# Nanobody mutations at the surface of a mechanosensitive channel

The target was a small-conductance mechanosensitive channel from Paracoccaceae.

Target sequence, possibly a single domain: MPNSEIWNQVITNYSVYDTRRAEWTFGVGYGSNLAEAERVIRDTILSDERSKTEPEPFIQVNNLGESSVDFLVRVWVSSADHFQYQADMKRKVKEALDANGIEIPFPARTLYQVGPE

Starting nanobody, numbered sequentially along the chain: QVQLQESGGGLVQAGGSLRLSCAASGRTFSISLMGWFRKAPGKEREFVAAILSRRDETYYADSVKGRFAFSRDNAKNTVYLQMNSLKPEDTAVYYCVARDYYIYNPEPENLYQYWGQGTQVTVSS

In silico complex, binder last:
């Protein structure tokens, strides 16, 4: 390989400034005020400096589950922040829903296993 | 993870003014809300004021509305409490507080994760 291709490969391999989408599903009890739940989730996201506002965060009910009404949430963050942000925000949203009296039938979790089983 | 450092306390005569500062360090990017509580001798800690991290929304206890003004430095991670028309009953240790998730009601002290060391404000009559 020419040295220029090695250099480009090295630069590409160490790039950490791209953006990446974080995604979660948060379930709330069927008795919950859904507008209030959405507001708590949105405000928790928008208060974190890592949350990108373009593209705009996606927050909507996308499923009526057995015991919960499920919000699908998608937020763009820097690739460097993605792992920590996804874990942080899972906890922060769960705690915010609790603190605001919104029932959570199950702990918030990634709906799907990431990677091979 | 977040450290809070208050400053600006001191002795002031009734009717005077004082400005408290609170600088946050550490994982400040996740802070959703900052605020102030105070502890007067013989009383329980009470809520004074709070500000949402990325919004203009501020909240004040009834006892300080119109006299205290809470603001944030655009350089971020530092908030100020401007205290005007001070009364002897404002004498207390003032604590900067923070949390990294949103709360609808900012008044309950048990919902704040991070507490500063406190700064003494004494208002003489």
């Amino acid at each position: 390989m020419p040295n220029s291709e090695i250099w480009n490969q090295v630069i590409t391999n160490y790039s950490v400034y791209d953006t990446r989408r974080a995604e979660w599903t948060f379930g709330v009890g069927y008795g919950s005020n859904l507008a209030e739940a959405e507001r708590v989730i949105r405000d928790t996201i928008l208060s974190d400096e890592r949350s990108k506002t373009e593209p705009e965060p996606f927050i909507q009910v996308n499923n009526l589950g057995e015991s919960s009404v499920d919000f699908l949430v998608r937020v763009w963050v820097s690739s460097a922040d993605h792992f920590q942000y996804q874990a942080d925000m899972k906890r922060k949203v769960k705690e915010a829903l609790d603190a605001n009296g919104i029932e959570i039938p199950f702990p918030a979790r990634t709906l799907y296993q990431v990677g091979p089983e | 993870q977040v450290q809070l450092q208050e400053s600006g306390g001191g002795l002031v005569q009734a009717g005077g003014s004082l400005r408290l500062s609170c600088a946050a360090s550490g994982r400040t990017f996740s802070i959703s809300l900052m605020g102030w509580f105070r502890k007067a001798p013989g009383k329980e800690r009470e809520f004074v004021a709070a500000i949402l991290s990325r919004r203009d929304e501020t909240y004040y206890a009834d006892s300080v509305k119109g006299r205290f003004a809470f603001s944030r430095d655009n350089a971020k991670n530092t908030v100020y409490l401007q205290m005007n028309s001070l009364k002897p009953e404002d004498t207390a240790v003032y604590y900067c507080v923070a949390r990294d998730y949103y709360i609808y009601n900012p008044e309950p002290e048990n919902l704040y994760q991070y507490w500063g060391q406190g700064t003494q404000v004494t208002v003489s009559s």

All structures and changes in binding described here were computed, and none was checked by experiment.

## The CDR loops along the target's helices

The first variant, S32T with Y101Q, was expected to reduce affinity. In the starting nanobody, S32 in CDR1 grazed target S47, while Y101 in CDR3 lay against target K92, E95, A96 and A99. Glutamine offers no broad ring to cover these methyl groups and long side chains, which may explain the loss. However, the variant could not be placed reliably and neither mutation was isolated. The starting sequence remained the working design.

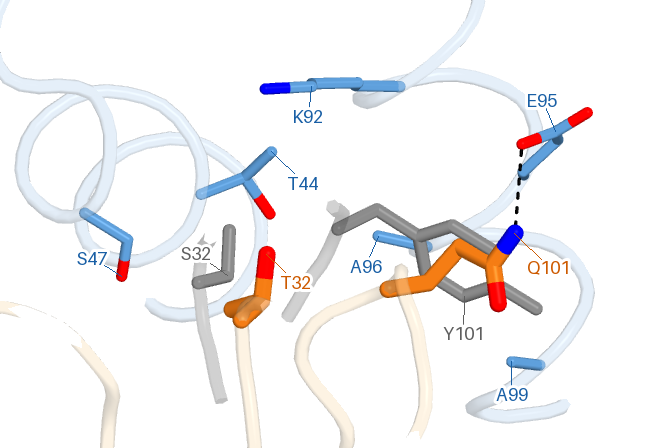
Y101Q and S32T near target T44, S47, K92, E95, A96 and A99, with old side chains gray, new ones orange and target residues blue. Dashes in these pictures mark polar contacts in a single prediction; the description keeps to bonds found in a majority of the models.

S32A alone was predicted to be helpful, and it entered the working design. Alanine brushed target S47 just as serine had, so the contacts did not explain the gain. One possibility is that this spot suits a small side chain without a hydroxyl to satisfy.

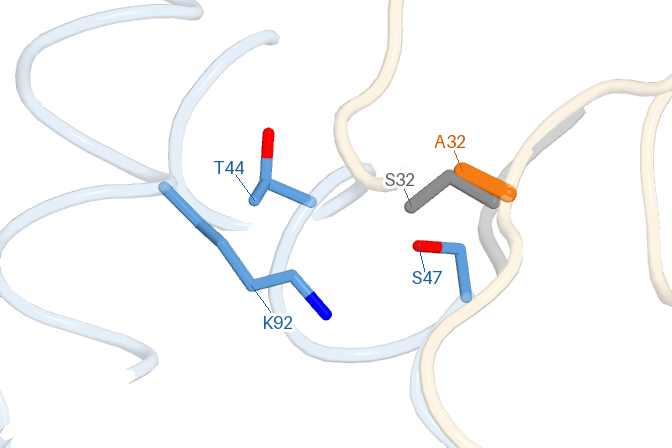
S32A beside target T44, S47 and K92.

Combining A32N, R55Y and I103Y was expected to reduce affinity sharply, and all three were dropped. R55 in CDR2 had formed a salt bridge with target D43, despite the nearby positive charge of target R39. Tyrosine cannot supply that charge pairing. The other mutations added bulk where A32 skimmed target S47 and where I103 in CDR3 met target A99. With no trustworthy model of the complex, the blame could not be divided.

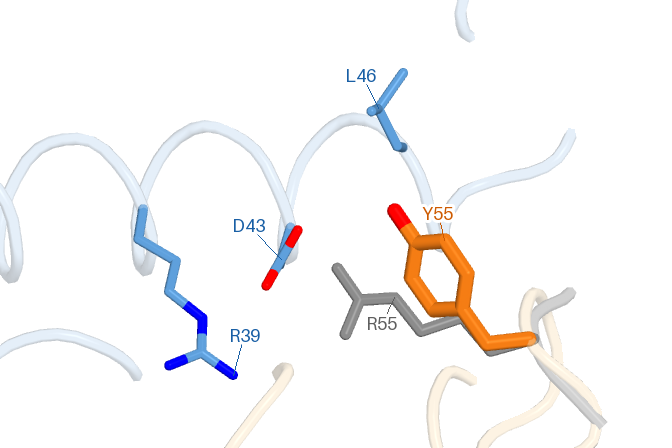
R55Y, overlaid on the earlier design's pose, near target R39, D43 and L46.

The CDR3 pair D100G and Y104P was predicted to be very harmful and was discarded. Binder D100 had made a salt bridge with target R91 and a backbone hydrogen bond to target K92. Binder Y104 had rested on target N100 and hydrogen-bonded to it through its backbone. Glycine removes the charge and loosens a loop, while proline restricts the backbone and lacks an amide hydrogen. Either could have unsettled CDR3, though the variant's placement was too uncertain to tell.

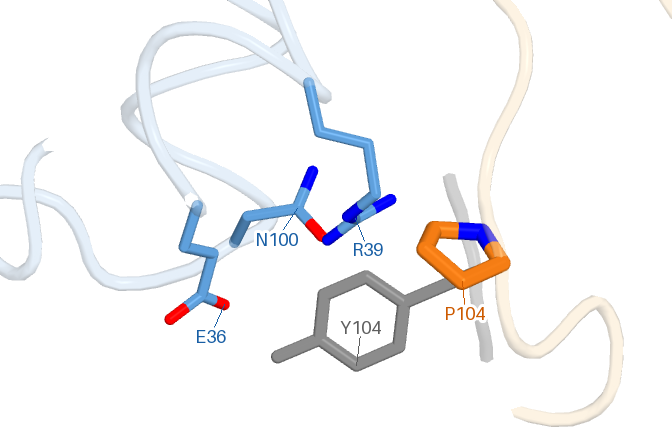
Y104P near target E36, R39 and N100.

## CDR2 at target E49 and CDR3 around target V40

S53R together with Y104F was expected to enhance affinity greatly, and the pair was carried forward. S53 in CDR2 had lacked a stable partner, whereas the long, positive arginine formed a salt bridge with target E49. F104 kept the backbone bond to target N100, and its contacts extended to target E36, R39 and V40. Nearby, binder Y101 and Y102 gained contacts with target T44, and Y102 also reached target V40. The new charge pair and the closer fit of CDR3 may both have contributed.

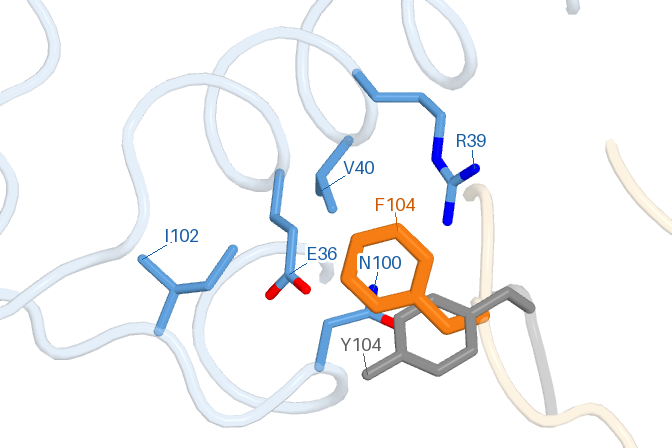
Y104F among target E36, R39, V40, N100 and I102.

For A32L with Y102E, the prediction was a steep reduction in affinity, so the working design stood. Binder Y102 had covered target V40 and D43, with backbone hydrogen bonds to target T44 and N100. Glutamate would bring a negative charge close to the acidic D43, and leucine might crowd the spot by target S47. Both explanations are tentative, because no dependable binding orientation emerged.

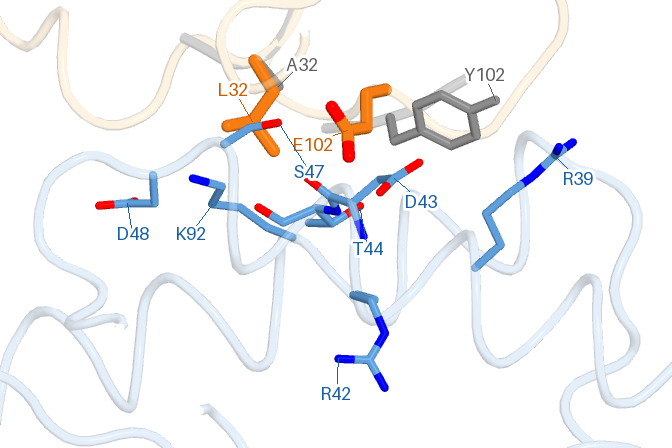
Y102E and A32L, overlaid on the earlier design's pose, near target R39, D43, T44, S47 and K92.

The triple mutation F29Y, R99V and F104Y was predicted to be helpful and became part of the working design. In CDR1, Y29 behaved like the phenylalanine, lying against target E49 and R50 and bonding backbone to backbone with E49. In CDR3, V99 gave up the arginine's marginal contact with target E95. Restoring tyrosine at binder position 104 added a hydrogen bond to target E36, although the ring left target R39.

Elsewhere, binder L111 gained contact with target A99, and binder Y101 lost it with target T44. No single mutation could be credited, but the result suggested that the earlier large gain had not required phenylalanine at 104.

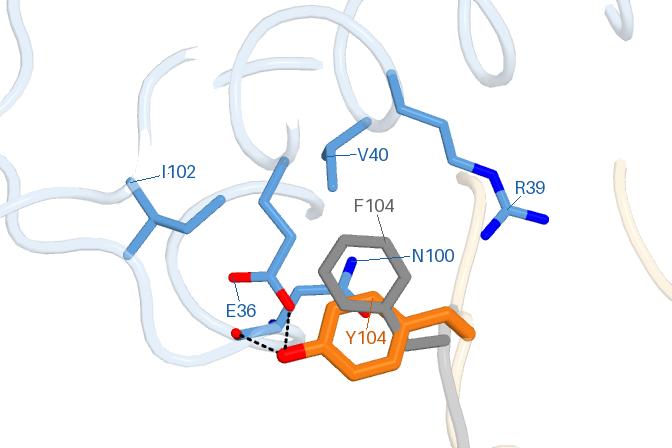
F104Y among target E36, R39, V40, N100 and I102.

## The target's charged side chains and the E49 loop

R27M with A32V was expected to reduce affinity substantially and was not kept. R27 in CDR1 had formed a salt bridge with target D88, even with the positive target R50 close by. The neutral methionine found no lasting partner. V32 pressed more fully against target S47 than alanine had, a reminder that more contact need not mean a better design. The lost salt bridge is a plausible cause, though valine may have contributed.

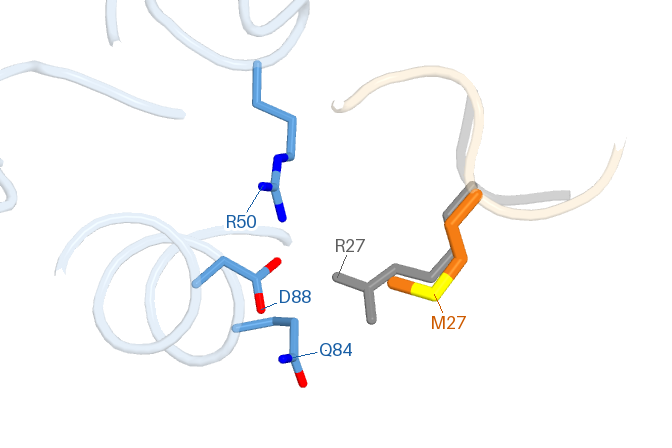
R27M near target R50, Q84 and D88.

Pairing R27W with Y102D was predicted to be strongly harmful, and both were set aside. Tryptophan cannot replace the charge that binder R27 offered target D88. Binder Y102 had been hydrogen-bonding to target R39 and lying across target V40, D43 and T44, a patch that the short, acidic aspartate would probably cover poorly. The variant's position on the target was uncertain, leaving its own contacts unknown.

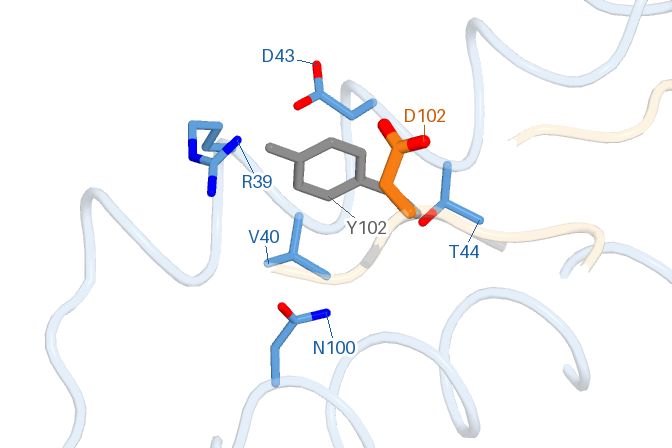
Y102D near target R39, V40, D43, T44 and N100.

A large reduction in affinity was expected from I31R with L52P, which left the working design unchanged. I31 in CDR1 had only skimmed target S47 and L52 in CDR2 had no persistent contact, and neither replacement engaged the target. The losses appeared elsewhere: binder Y29 gave up its backbone bond with target E49, and binder S30 and D100 lost theirs to target K92, although Y29 gained one there. This pattern suggests that the loops shifted, perhaps because proline altered the backbone or arginine fitted poorly where isoleucine had been.

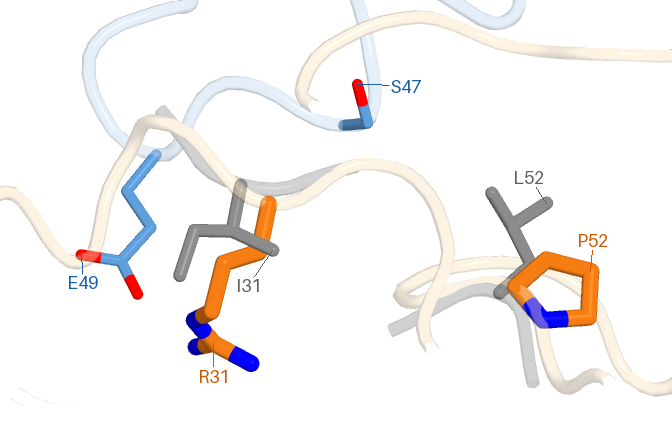
I31R and L52P near target S47 and E49.

Y102D by itself was predicted to be very harmful and was not adopted. The backbone bonds to target T44 and N100 survived, but the side chain lost its hydrogen bond to target R39 and its fit against target V40 and T44. Its negative charge now sat beside target D43, and binder Y101 slipped off target K92. Charge repulsion and reduced coverage were the likely causes. Since this mutation sufficed for a large predicted loss, its earlier pairing revealed little about R27W.

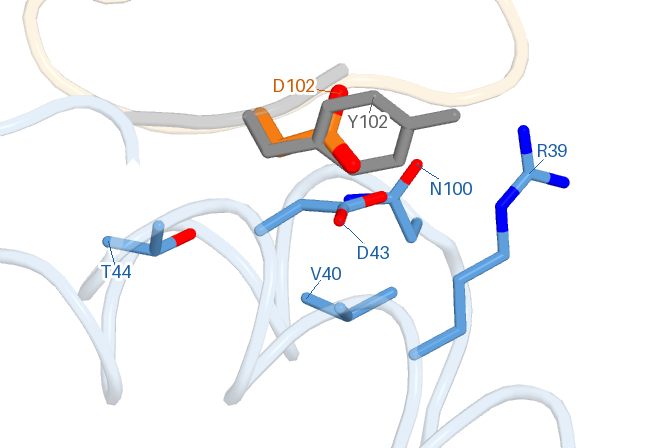
Y102D shown with target R39, V40, D43, T44 and N100.

R27K and D100E both preserve charge, yet together they were expected to reduce affinity and were left out. Binder K27 did not maintain the salt bridge to target D88. Binder E100 kept its links to target R91 and K92 and was no longer close to the like charge of target E95, while binder Y101 traded contact with target K92 for T44. Arginine's reach and broad charged tip may matter at 27, though the longer acid at 100 could also have disturbed CDR3.

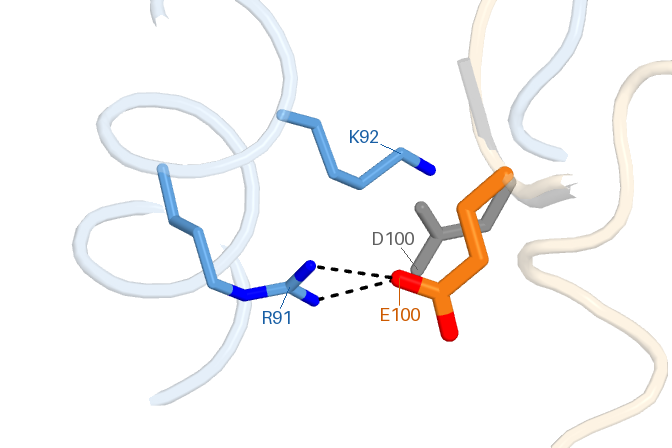
D100E beside target R91 and K92.

## The patch around target D43 and the binder's outlying positions

D56G with Y102M was expected to enhance affinity, and both joined the working design. Position 56 in CDR2 made no regular target contact before or after. Binder M102 lay on target D43 and T44 and retained the backbone bonds to target T44 and N100, while giving up target R39 and V40. Binder Y104 now leaned on target R39 and hydrogen-bonded to its backbone and to target D43.

A flexible, neutral methionine may have made room for that tyrosine without the repulsion an acid would bring. D56G could also have helped by changing the charge or flexibility of CDR2.

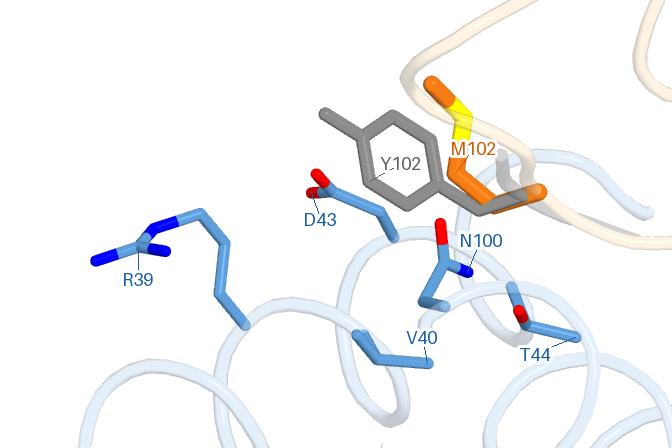
Y102M near target R39, V40, D43, T44 and N100.

The combination of E57S in CDR2 and P108N in CDR3 was predicted to be harmful and was not retained. Neither position touched the target consistently in either form. Even so, binder Y104 lost its hydrogen bond to the backbone of target R39 and its own backbone bond to target N100. P108 may have helped hold CDR3 in shape, but its role was not separated from that of E57.

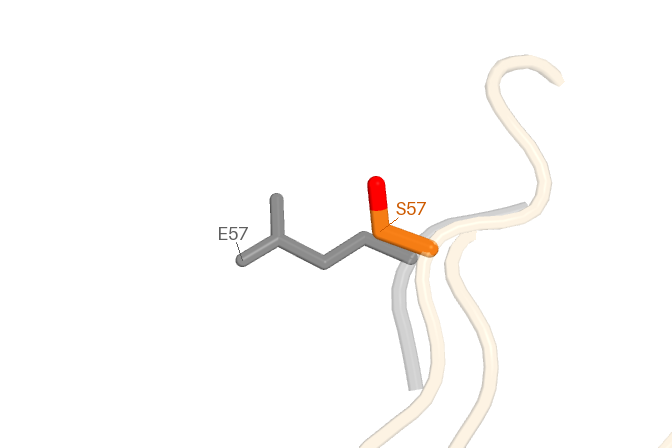
E57S, with no target residue close enough to be drawn.

M34V in CDR1 was predicted to be harmless, with no clear benefit either. Both side chains are hydrophobic and neither had a steady partner on the target, consistent with an interface indifferent to the swap. The working design kept methionine.

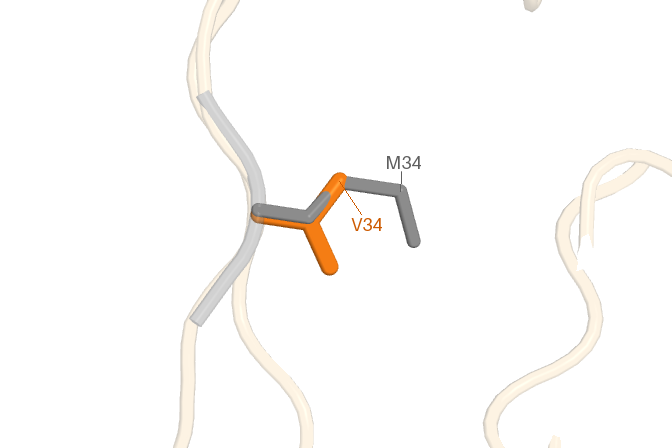
M34V, with no target residue near enough to appear.

## The whole interface

The best design carried F29Y, S32A, S53R, D56G, R99V and Y102M. It was expected to enhance affinity greatly over the starting nanobody, and its interface was modelled with confidence.

Its sequence: QVQLQESGGGLVQAGGSLRLSCAASGRTYSIALMGWFRKAPGKEREFVAAILRRRGETYYADSVKGRFAFSRDNAKNTVYLQMNSLKPEDTAVYYCVAVDYMIYNPEPENLYQYWGQGTQVTVSS

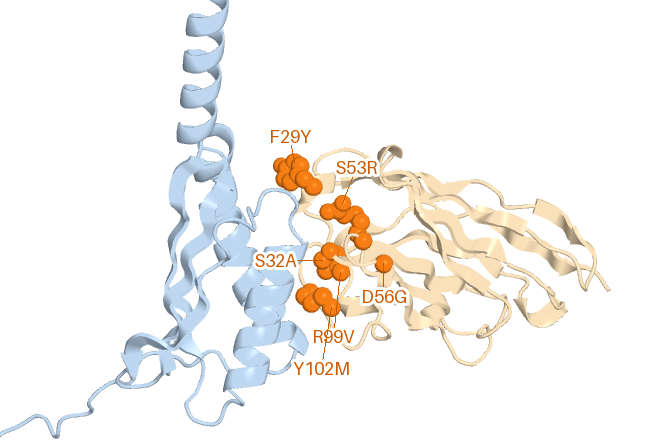
The final complex, with the target pale blue, the binder pale orange and side chains that differ from the start as orange spheres.

For this target, the predictions favor complementary charges: binder arginines at 27, 53 and 55 facing target D88, E49 and D43, and binder aspartate at 100 facing target R91. They favor aromatic rings at binder 29 against target E49 and R50, at 101 across target K92, E95, A96 and A99, and at 104 by target R39, V40 and N100, where tyrosine also offers hydrogen bonds. Binder R54 and S30 add hydrogen bonds to the backbone of target L46 and D48 and to target K92, respectively, though neither was varied.

The predictions also favor a small alanine at binder 32 and a neutral, fairly large side chain such as methionine at 102. The clearest thing to avoid is an acid at 102, beside target D43. On weaker evidence from combined mutations, they also argue against enlarging residue 32, replacing R27, introducing proline at 52 or 104, and removing it at 108.